# Substitutions in a minibinder against an IS200/IS605 family transposase

The target is an IS200/IS605 family transposase from Chloroflexota.

Target sequence: MSYWRLFYHIVWATRNREPLIGAEVAADLYQVIAGKATQLGAIVHAVGGIEDHVHVATSVPPKLALSEFIGQLKGSSAHLANHKLALPVTFAWQAEYGVLSFDGKQLARIIAYVQEQKQHHAQGTLIPVLERSASPRSS

Starting binder sequence: MEDFSPEELESFVRVFDKAVENPKKKQWFEENGYDVDKFTDDESVELFIDLAENGPDGAVQFLFLSA

Predicted complex (target, then binder):
């Protein structure tokens, strides 16, 4: 097996940023995301977010297309939300996502950022490039 | 090495302490020779960073992924 050491931060939001990911459903949603990523052969470092978006810090095998990998995470979690979680409305993700690679020296910072999303949003301590889930020109 | 802000270092301590509170994760630390009950905040931060940068594949996922 070839040696690889790749780190990605992935972020995406609910469609129209609807605040559908309440505390009661967040853990189940994150577990499905992490479980699917592991099933596909990725290493999951963190999953977190607030009511309208999720962050995933992960290492993905280079044989996987990132768009297909992310699509599977979004599909599995949307399926859980619509069929297993009693939400008042139909759950949907935005079509887009943000993905950035980062140096392994940053992994501790990224894990902590992802794990403490509620705190960062409440205190205004966001890292703007890690909150971007669509290209500025796609609007 | 010194790029982390005080607020980030405090966050690292919280993330590490949450892992140590879980008995199965605490057992992992002890089996790997880390006496985490005696760790200072600085030692916790250093181990967190070291495990993130240099730890076994999947250690971070097991230890620090939220329940």
């Amino acid at each position: 097996m070839s040696y690889w050491r790749l780190f990605y931060h992935i972020v995406w939001a609910t469609r129209n940023r609807e605040p559908l990911i309440g505390a009661e459903v967040a853990a189940d949603l994150y577990q499905v995301i992490a479980g699917k990523a592991t099933q596909l052969g990725a290493i999951v470092h963190a999953v977190g977010g607030i009511e309208d978006h999720v962050h995933v810090a992960t290492s993905v095998p280079p044989k996987l297309a990132l768009s297909e990998f992310i699509g599977q995470l979004k599909g599995s979690s949307a399926h859980l939300a619509n069929h297993k979680l009693a939400l008042p409305v139909t759950f949907a993700w935005q079509a887009e996502y943000g993905v950035l690679s980062f140096d392994g020296k940053q992994l501790a910072r990224i894990i902590a950022y992802v794990q403490e999303q509620k705190q960062h949003h409440a205190q205004g301590t966001l890292i703007p490039v890690l909150e971007r889930s669509a290209s500025p020109r796609s609007s | 090495m010194e790029d982390f802000s005080p607020e980030e270092l405090e966050s690292f301590v919280r993330v590490f302490d949450k892992a140590v509170e879980n008995p199965k994760k605490k057992q992992w630390f002890e089996e790997n020779g880390y006496d985490v009950d005696k760790f200072t905040d600085d030692e916790s931060v250093e181990l967190f960073i070291d495990l993130a940068e240099n730890g076994p594949d999947g250690a971070v996922q097991f230890l620090f992924l939220s329940a």

All structures and binding changes here are computed predictions, not experimental observations.

## Design 1: Phe4Asp

Binder Phe4, in the loop before helix 1, rests against target Arg109. Does Phe4Asp bring about stronger binding than the starting design has?

Prediction: No, binding weakens greatly, and no reliable bound structure emerges. Aspartate could in principle pair with arginine, but the broad contact of an aromatic ring seems to matter more here.

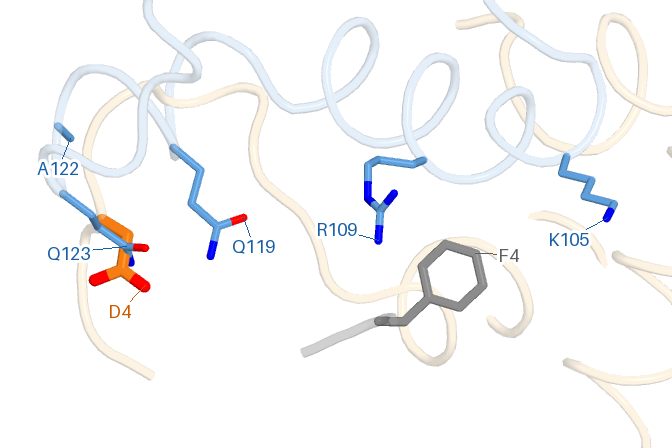
Phe4Asp overlaid on the earlier pose, with the old side chain in gray, the new one in orange and target residues, including Lys105 and Arg109, in blue. In every panel, a dashed line is a polar contact in that particular model; the discussion ignores those that don't recur across predictions.

## Design 2: Glu53Lys

Binder Glu53, in helix 3, lies against target Lys105 and makes a backbone hydrogen bond to target Arg5. Is Glu53Lys an upgrade?

Prediction: No, a large downgrade, with the binder's placement left uncertain. The substitution puts a positive charge near target residues that are also positive, so repulsion is a likely contributor.

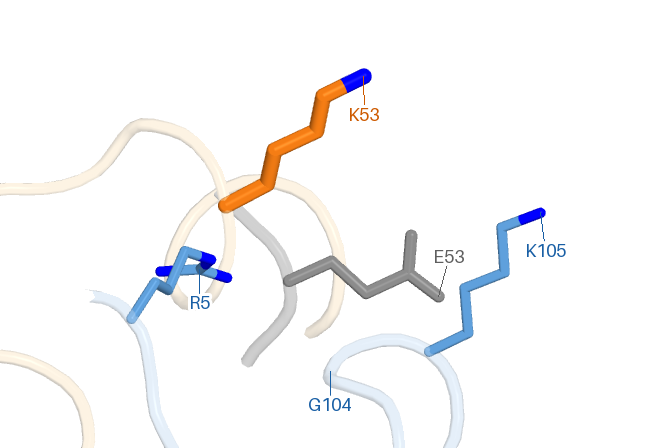
Glu53Lys overlaid on the earlier pose, beside target Arg5, Gly104 and Lys105.

## Design 3: Asp57Leu

Binder Asp57, in the loop before helix 4, touches Ile43 on a target strand. Is Asp57Leu better, worse or the same for binding?

Prediction: About the same. Leucine keeps that contact and reaches target Arg5, Phe7 and His45, while binder Gln61 also meets Ile43. The wider packing brings no clear benefit, for reasons the contacts do not reveal. The start remains the best design so far.

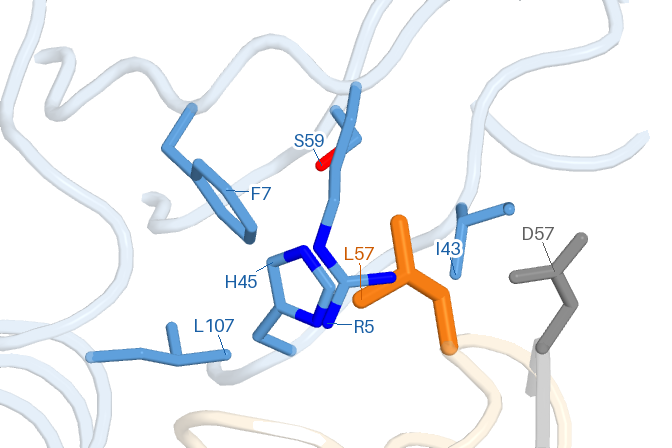
Asp57Leu among target Arg5, Phe7, Ile43 and His45.

## Design 4: Glu8Asp

Binder Glu8, in helix 1, lies along target Arg109 and forms a salt bridge with it. If Glu8Asp is introduced, is binding expected to drop?

Prediction: Yes, steeply, and the complex cannot be modelled with confidence. Aspartate keeps the charge but is one methylene shorter, which suggests that the interaction depends on glutamate's reach.

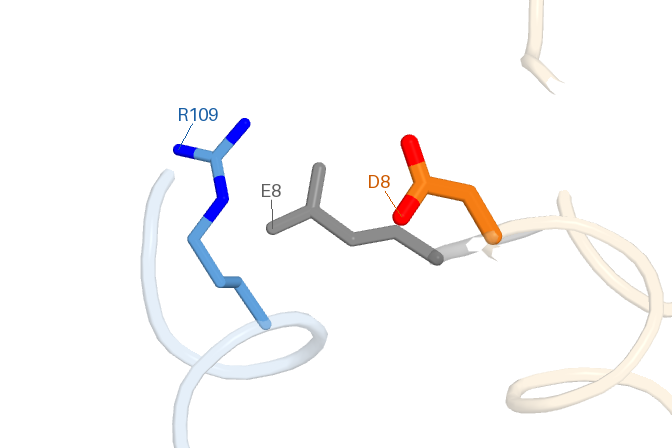
Glu8Asp overlaid on the earlier pose, next to target Arg109.

## Design 5: Ala52Tyr

Binder Ala52, in helix 3, sits against Leu107 and Ala108 of a target helix. Does Ala52Tyr strengthen binding?

Prediction: No, binding is far weaker, with no dependable docked arrangement. A tyrosine ring probably cannot fit where the helices approach so closely.

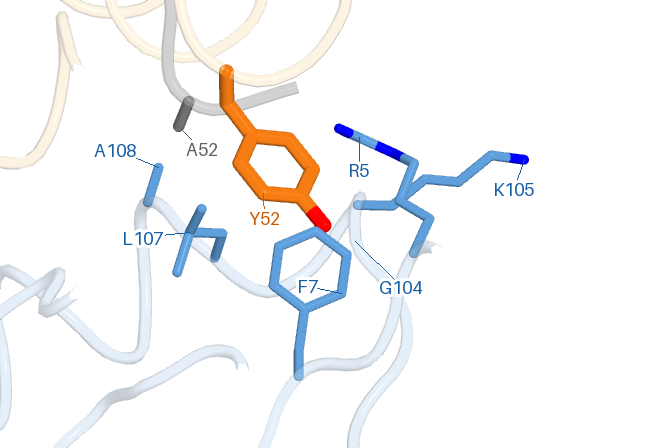
Ala52Tyr overlaid on the earlier pose, with target residues including Leu107 and Ala108.

## Design 6: Ser66Asp

Binder Ser66, in the C-terminal tail, hydrogen-bonds to target Gln115. Is Ser66Asp an upgrade?

Prediction: Yes, an upgrade. Aspartate loses the hydrogen bond and only grazes Gln115, so its direct contacts do not explain the gain. Ser66Asp is carried forward into the best design so far.

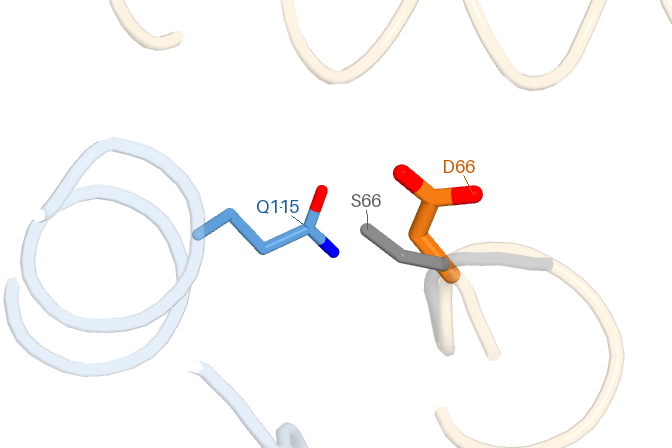
Ser66Asp beside target Gln115.

## Design 7: Ala52Leu

Binder Ala52 offers just a methyl side chain to target Leu107 and Ala108. Is Ala52Leu better than, worse than or the same as the best design so far?

Prediction: Worse. Leucine adds a contact with target Ile111, but binder Phe48 loses its own contact there, and binder Glu53 parts from target Arg5 and Lys105. As with tyrosine, extra bulk appears to disturb the surrounding fit.

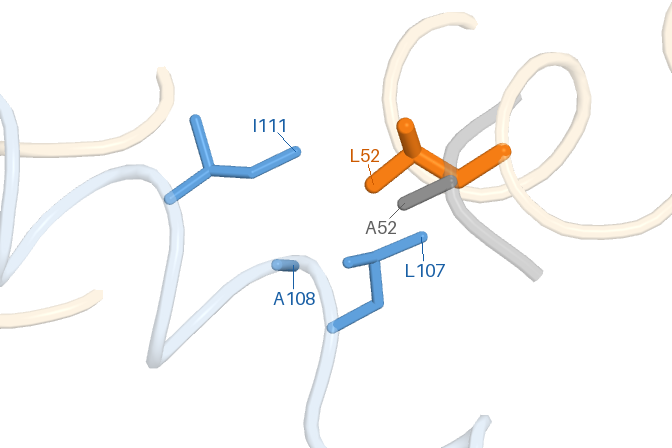
Ala52Leu with target Leu107, Ala108 and Ile111.

## Design 8: Asp3Tyr

Binder Asp3, in the N-terminal loop, makes a backbone hydrogen bond to target Arg109. Suppose Asp3Tyr is introduced: does predicted binding fall?

Prediction: Yes, it falls sharply, and the binder finds no well-defined position. Tyrosine has the same backbone groups, so the hydrogen bond alone does not explain this. Aspartate may help shape the loop or supply useful negative charge near Arg109.

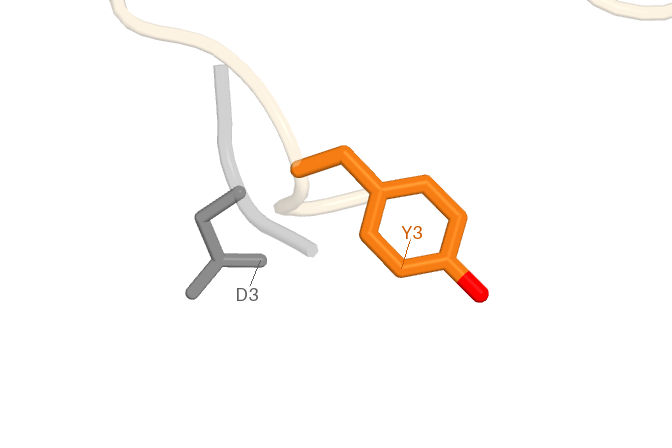
Asp3Tyr overlaid on the earlier pose, with no target residue close enough to draw.

## Design 9: Val60Tyr

In the best design so far, Val60 of binder helix 4 touches target His45 and Ile111. Does Val60Tyr lead to tighter binding?

Prediction: No, binding weakens greatly, and the modelled complex is too uncertain to assign contacts. Valine lies between a target strand and a target helix, in a space that is probably too small for tyrosine.

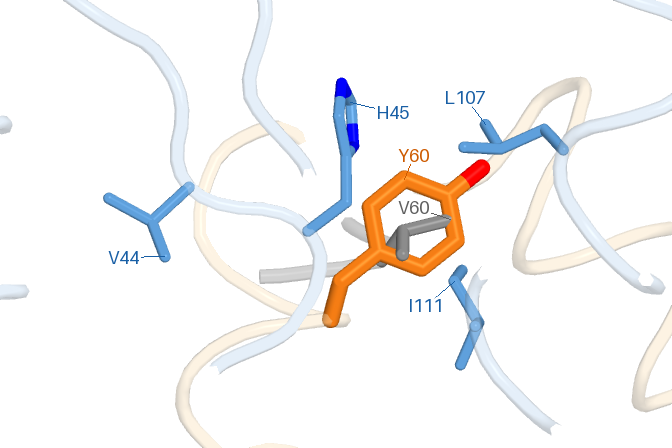
Val60Tyr with target Val44, His45, Leu107 and Ile111.

## Design 10: Phe4Glu

The ring of binder Phe4 leans on target Arg109. Is Phe4Glu, which offers a longer acidic side chain than aspartate, an upgrade?

Prediction: No, a major downgrade, without a trustworthy bound structure. Both acids fare poorly here, suggesting that charge cannot replace the ring's packing surface.

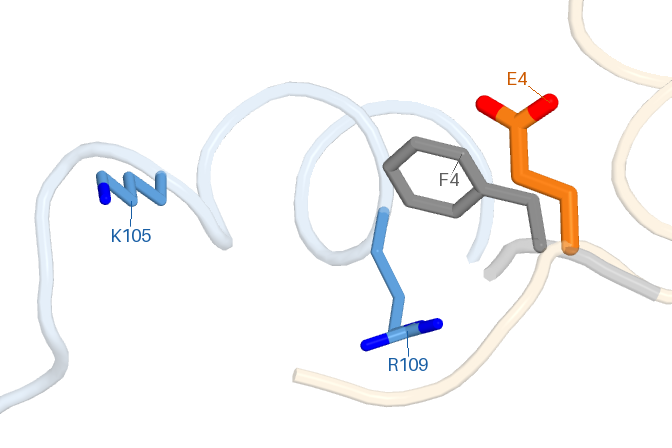
Phe4Glu overlaid on the earlier pose, near target Lys105 and Arg109.

## Design 11: Asp3Trp

Binder Asp3 engages target Arg109 through a backbone hydrogen bond. Does Asp3Trp leave binding better, worse or the same?

Prediction: Far worse, and how the binder would sit is unclear. Tryptophan and tyrosine both remove a negative charge and add bulk, so either effect could be responsible.

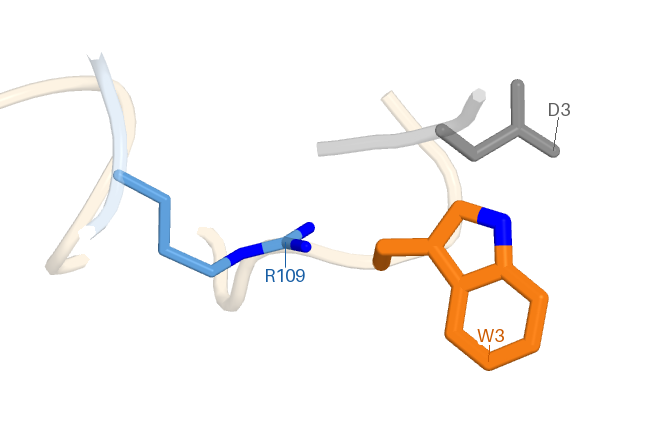
Asp3Trp overlaid on the earlier pose, with target Arg109.

## Design 12: Glu53Asp

Binder Glu53 contacts target Lys105, and its backbone bonds to target Arg5. Assuming Glu53Asp is made, is binding expected to drop?

Prediction: Yes, it drops. The hydrogen bond to Arg5 survives, but the contact with Lys105 disappears. Since the charge is unchanged, the shorter reach is the likely cause.

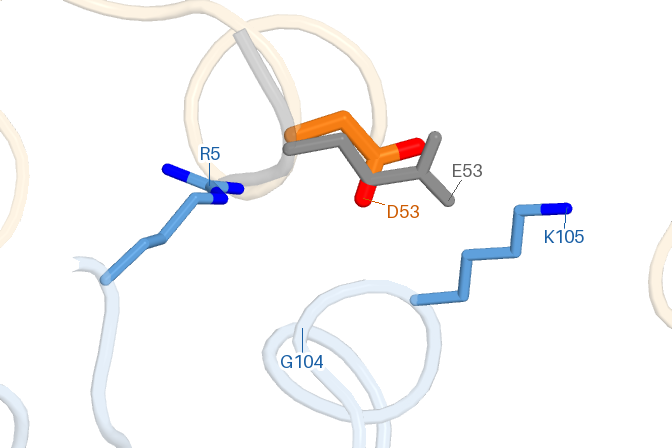
Glu53Asp with target Arg5, Gly104 and Lys105.

## Design 13: Glu31Asp

Binder Glu31, in helix 2, has no lasting contact with the target. Does Glu31Asp produce stronger binding?

Prediction: No, binding roughly matches that of the best design so far. Aspartate does not engage the target either, which probably explains why shortening matters little here. The substitution is not kept.

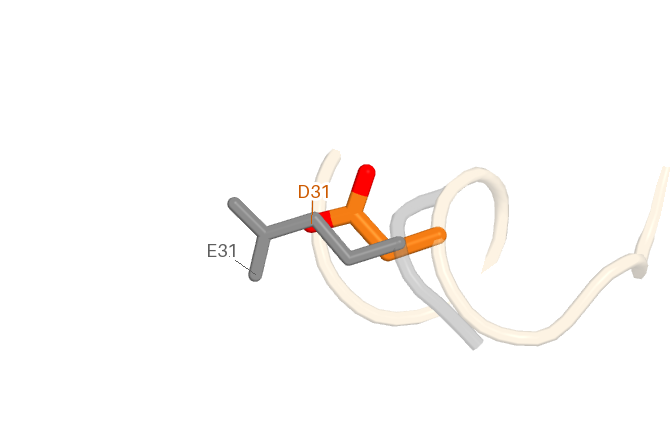
Glu31Asp, with no target residue near enough to be shown.

## Design 14: Glu53Trp

Binder Glu53 meets a basic patch formed by target Arg5 and Lys105. Is Glu53Trp an upgrade?

Prediction: No, a severe downgrade, with no convincing bound arrangement. Aromatic rings can pair with cations, but this site seems to prefer a long, flexible acid. Of the replacements tried, the one that keeps the negative charge costs least.

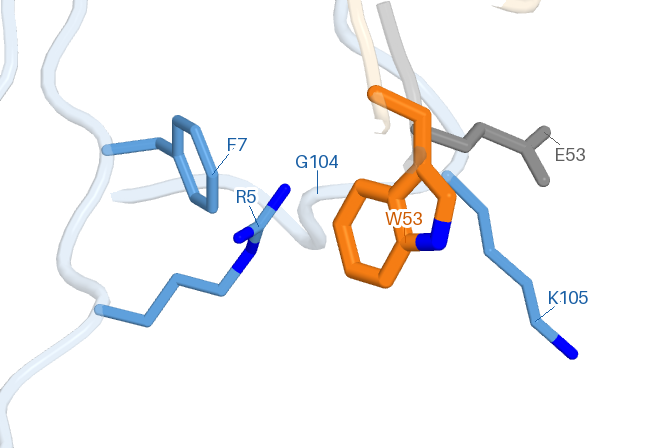
Glu53Trp with target Arg5, Phe7, Gly104 and Lys105.

## Design 15: Ala67Val

Binder Ala67, at the tip of the tail, touches Tyr30 on a target helix. Is Ala67Val better, worse or the same for binding?

Prediction: Far better. Valine keeps that contact and extends to target Gln31 and Val47, although binder Gln61 loses its hydrogen bond to target Thr38. The larger nonpolar side chain probably anchors the tail between helix and strand. Ala67Val joins Ser66Asp in the best design so far.

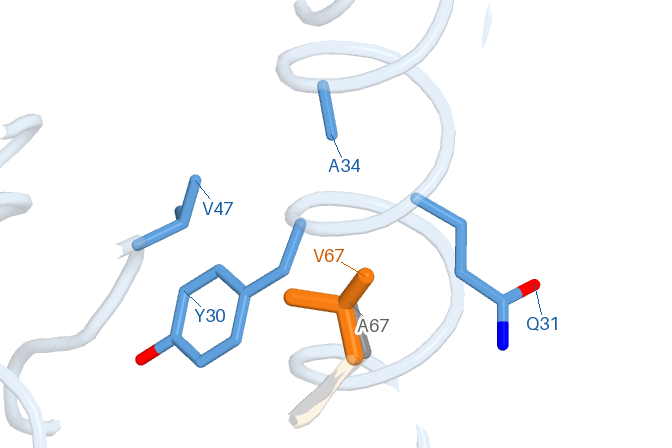
Ala67Val among target Tyr30, Gln31, Ala34 and Val47.

## Design 16: Val15Ile

Binder Val15, in helix 1, now rests on target Ala112 and Gln115. If Val15Ile is introduced, does predicted binding drop?

Prediction: No, it rises. Isoleucine touches the same residues, and the hydrogen bond from binder Gln61 to target Thr38 returns. The added carbon may fill the space more snugly, and the restored bond may also help. Val15Ile is carried forward.

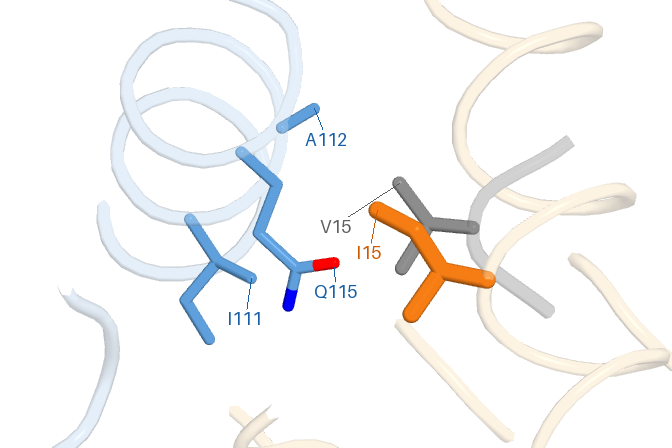
Val15Ile beside target Ile111, Ala112 and Gln115.

## Design 17: Phe12Ile

Binder Phe12, in helix 1, spans target Ala108, Arg109 and Ala112. Does Phe12Ile bring about stronger binding?

Prediction: No, binding becomes much weaker. Isoleucine only brushes Ala112, and binder Val60 loses target His45. New contacts from binder Phe4 to target Ala108 and from binder Ser11 to target Glu116 do not compensate. The small alanines seem to leave a hollow that a ring covers better than a branched chain.

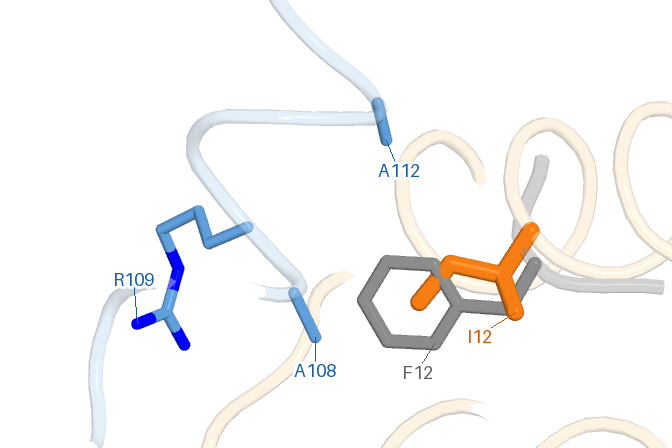
Phe12Ile with target Ala108, Arg109 and Ala112.

## Design 18: Gln61Phe

Binder Gln61, in helix 4, lies against target Val44 and hydrogen-bonds to its backbone and to target Thr38. Is Gln61Phe an upgrade?

Prediction: No, a large downgrade. The ring touches target Ala34, Val44, Ala46 and Val47 but cannot make glutamine's hydrogen bonds. Binder Ile15, Val60 and Val67 gain contacts, while binder Ala52 loses target Leu107 and binder Glu53 loses target Arg5 and Lys105. The missing bonds and a shifted fit probably outweigh the added packing.

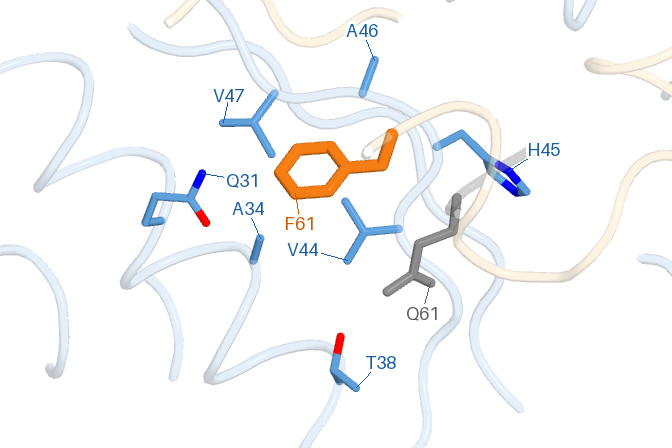
Gln61Phe with target residues including Ala34, Thr38, Val44, Ala46 and Val47.

## Design 19: Val67Thr

Binder Val67 nestles against target Tyr30, Gln31 and Val47. Is Val67Thr better than, worse than or the same as the best design so far?

Prediction: Worse. Threonine keeps no stable contact with the target. It resembles valine in shape but has a hydroxyl in place of a methyl, which points to a preference for nonpolar surface here.

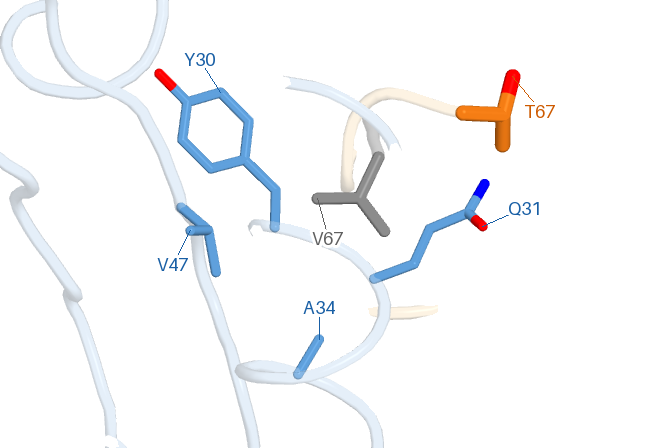
Val67Thr with target Tyr30, Gln31, Ala34 and Val47.

## The best design overall

The best design combines Ser66Asp, Ala67Val and Val15Ile. It is predicted to bind far better than the start, and its interface is modelled with confidence.

Final binder sequence: MEDFSPEELESFVRIFDKAVENPKKKQWFEENGYDVDKFTDDESVELFIDLAENGPDGAVQFLFLDV

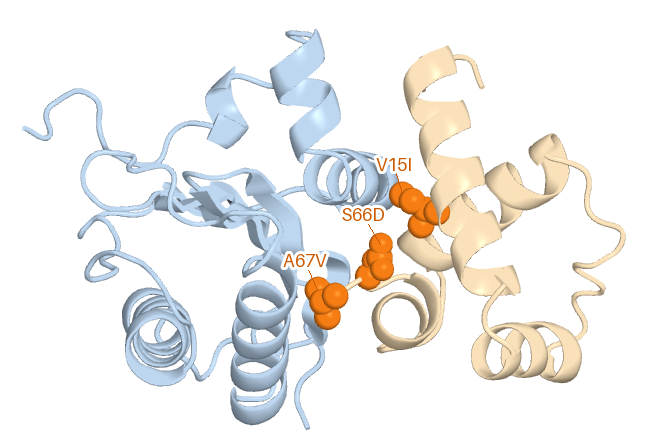
The whole final complex, with the target in pale blue, the binder in pale orange and the side chains of binder Ile15, Asp66 and Val67 as orange spheres.

## What this target wants from a binder

Along the target helix bearing Arg109, the predictions favor a mix of acids and rings. Binder Asp3, Phe4, Glu8 and Phe12 all engage that arginine, and every replacement tried at these positions is very costly. Nearby, they favor isoleucine over valine at binder position 15, a small alanine at 52, and glutamate at 53, which forms a salt bridge with target Lys105 in the final model.

At the target strand from Ile43 to Val47 and the helix beside it, the predictions favor a compact valine at binder position 60, a hydrogen-bonding glutamine at 61 and a nonpolar valine at 67. Aspartate is preferred to serine at binder position 66, without a clear structural reason. Binder positions 31 and 57 each tolerate the substitution tried.

The predictions argue against shortening binder Glu8 or Glu53, making position 53 basic, removing the rings at 4 or 12, enlarging 52, placing aromatics at 3, 53, 60 or 61, and making 67 polar. Added nonpolar bulk is favored where it comes in small steps and leaves the surrounding fit largely intact.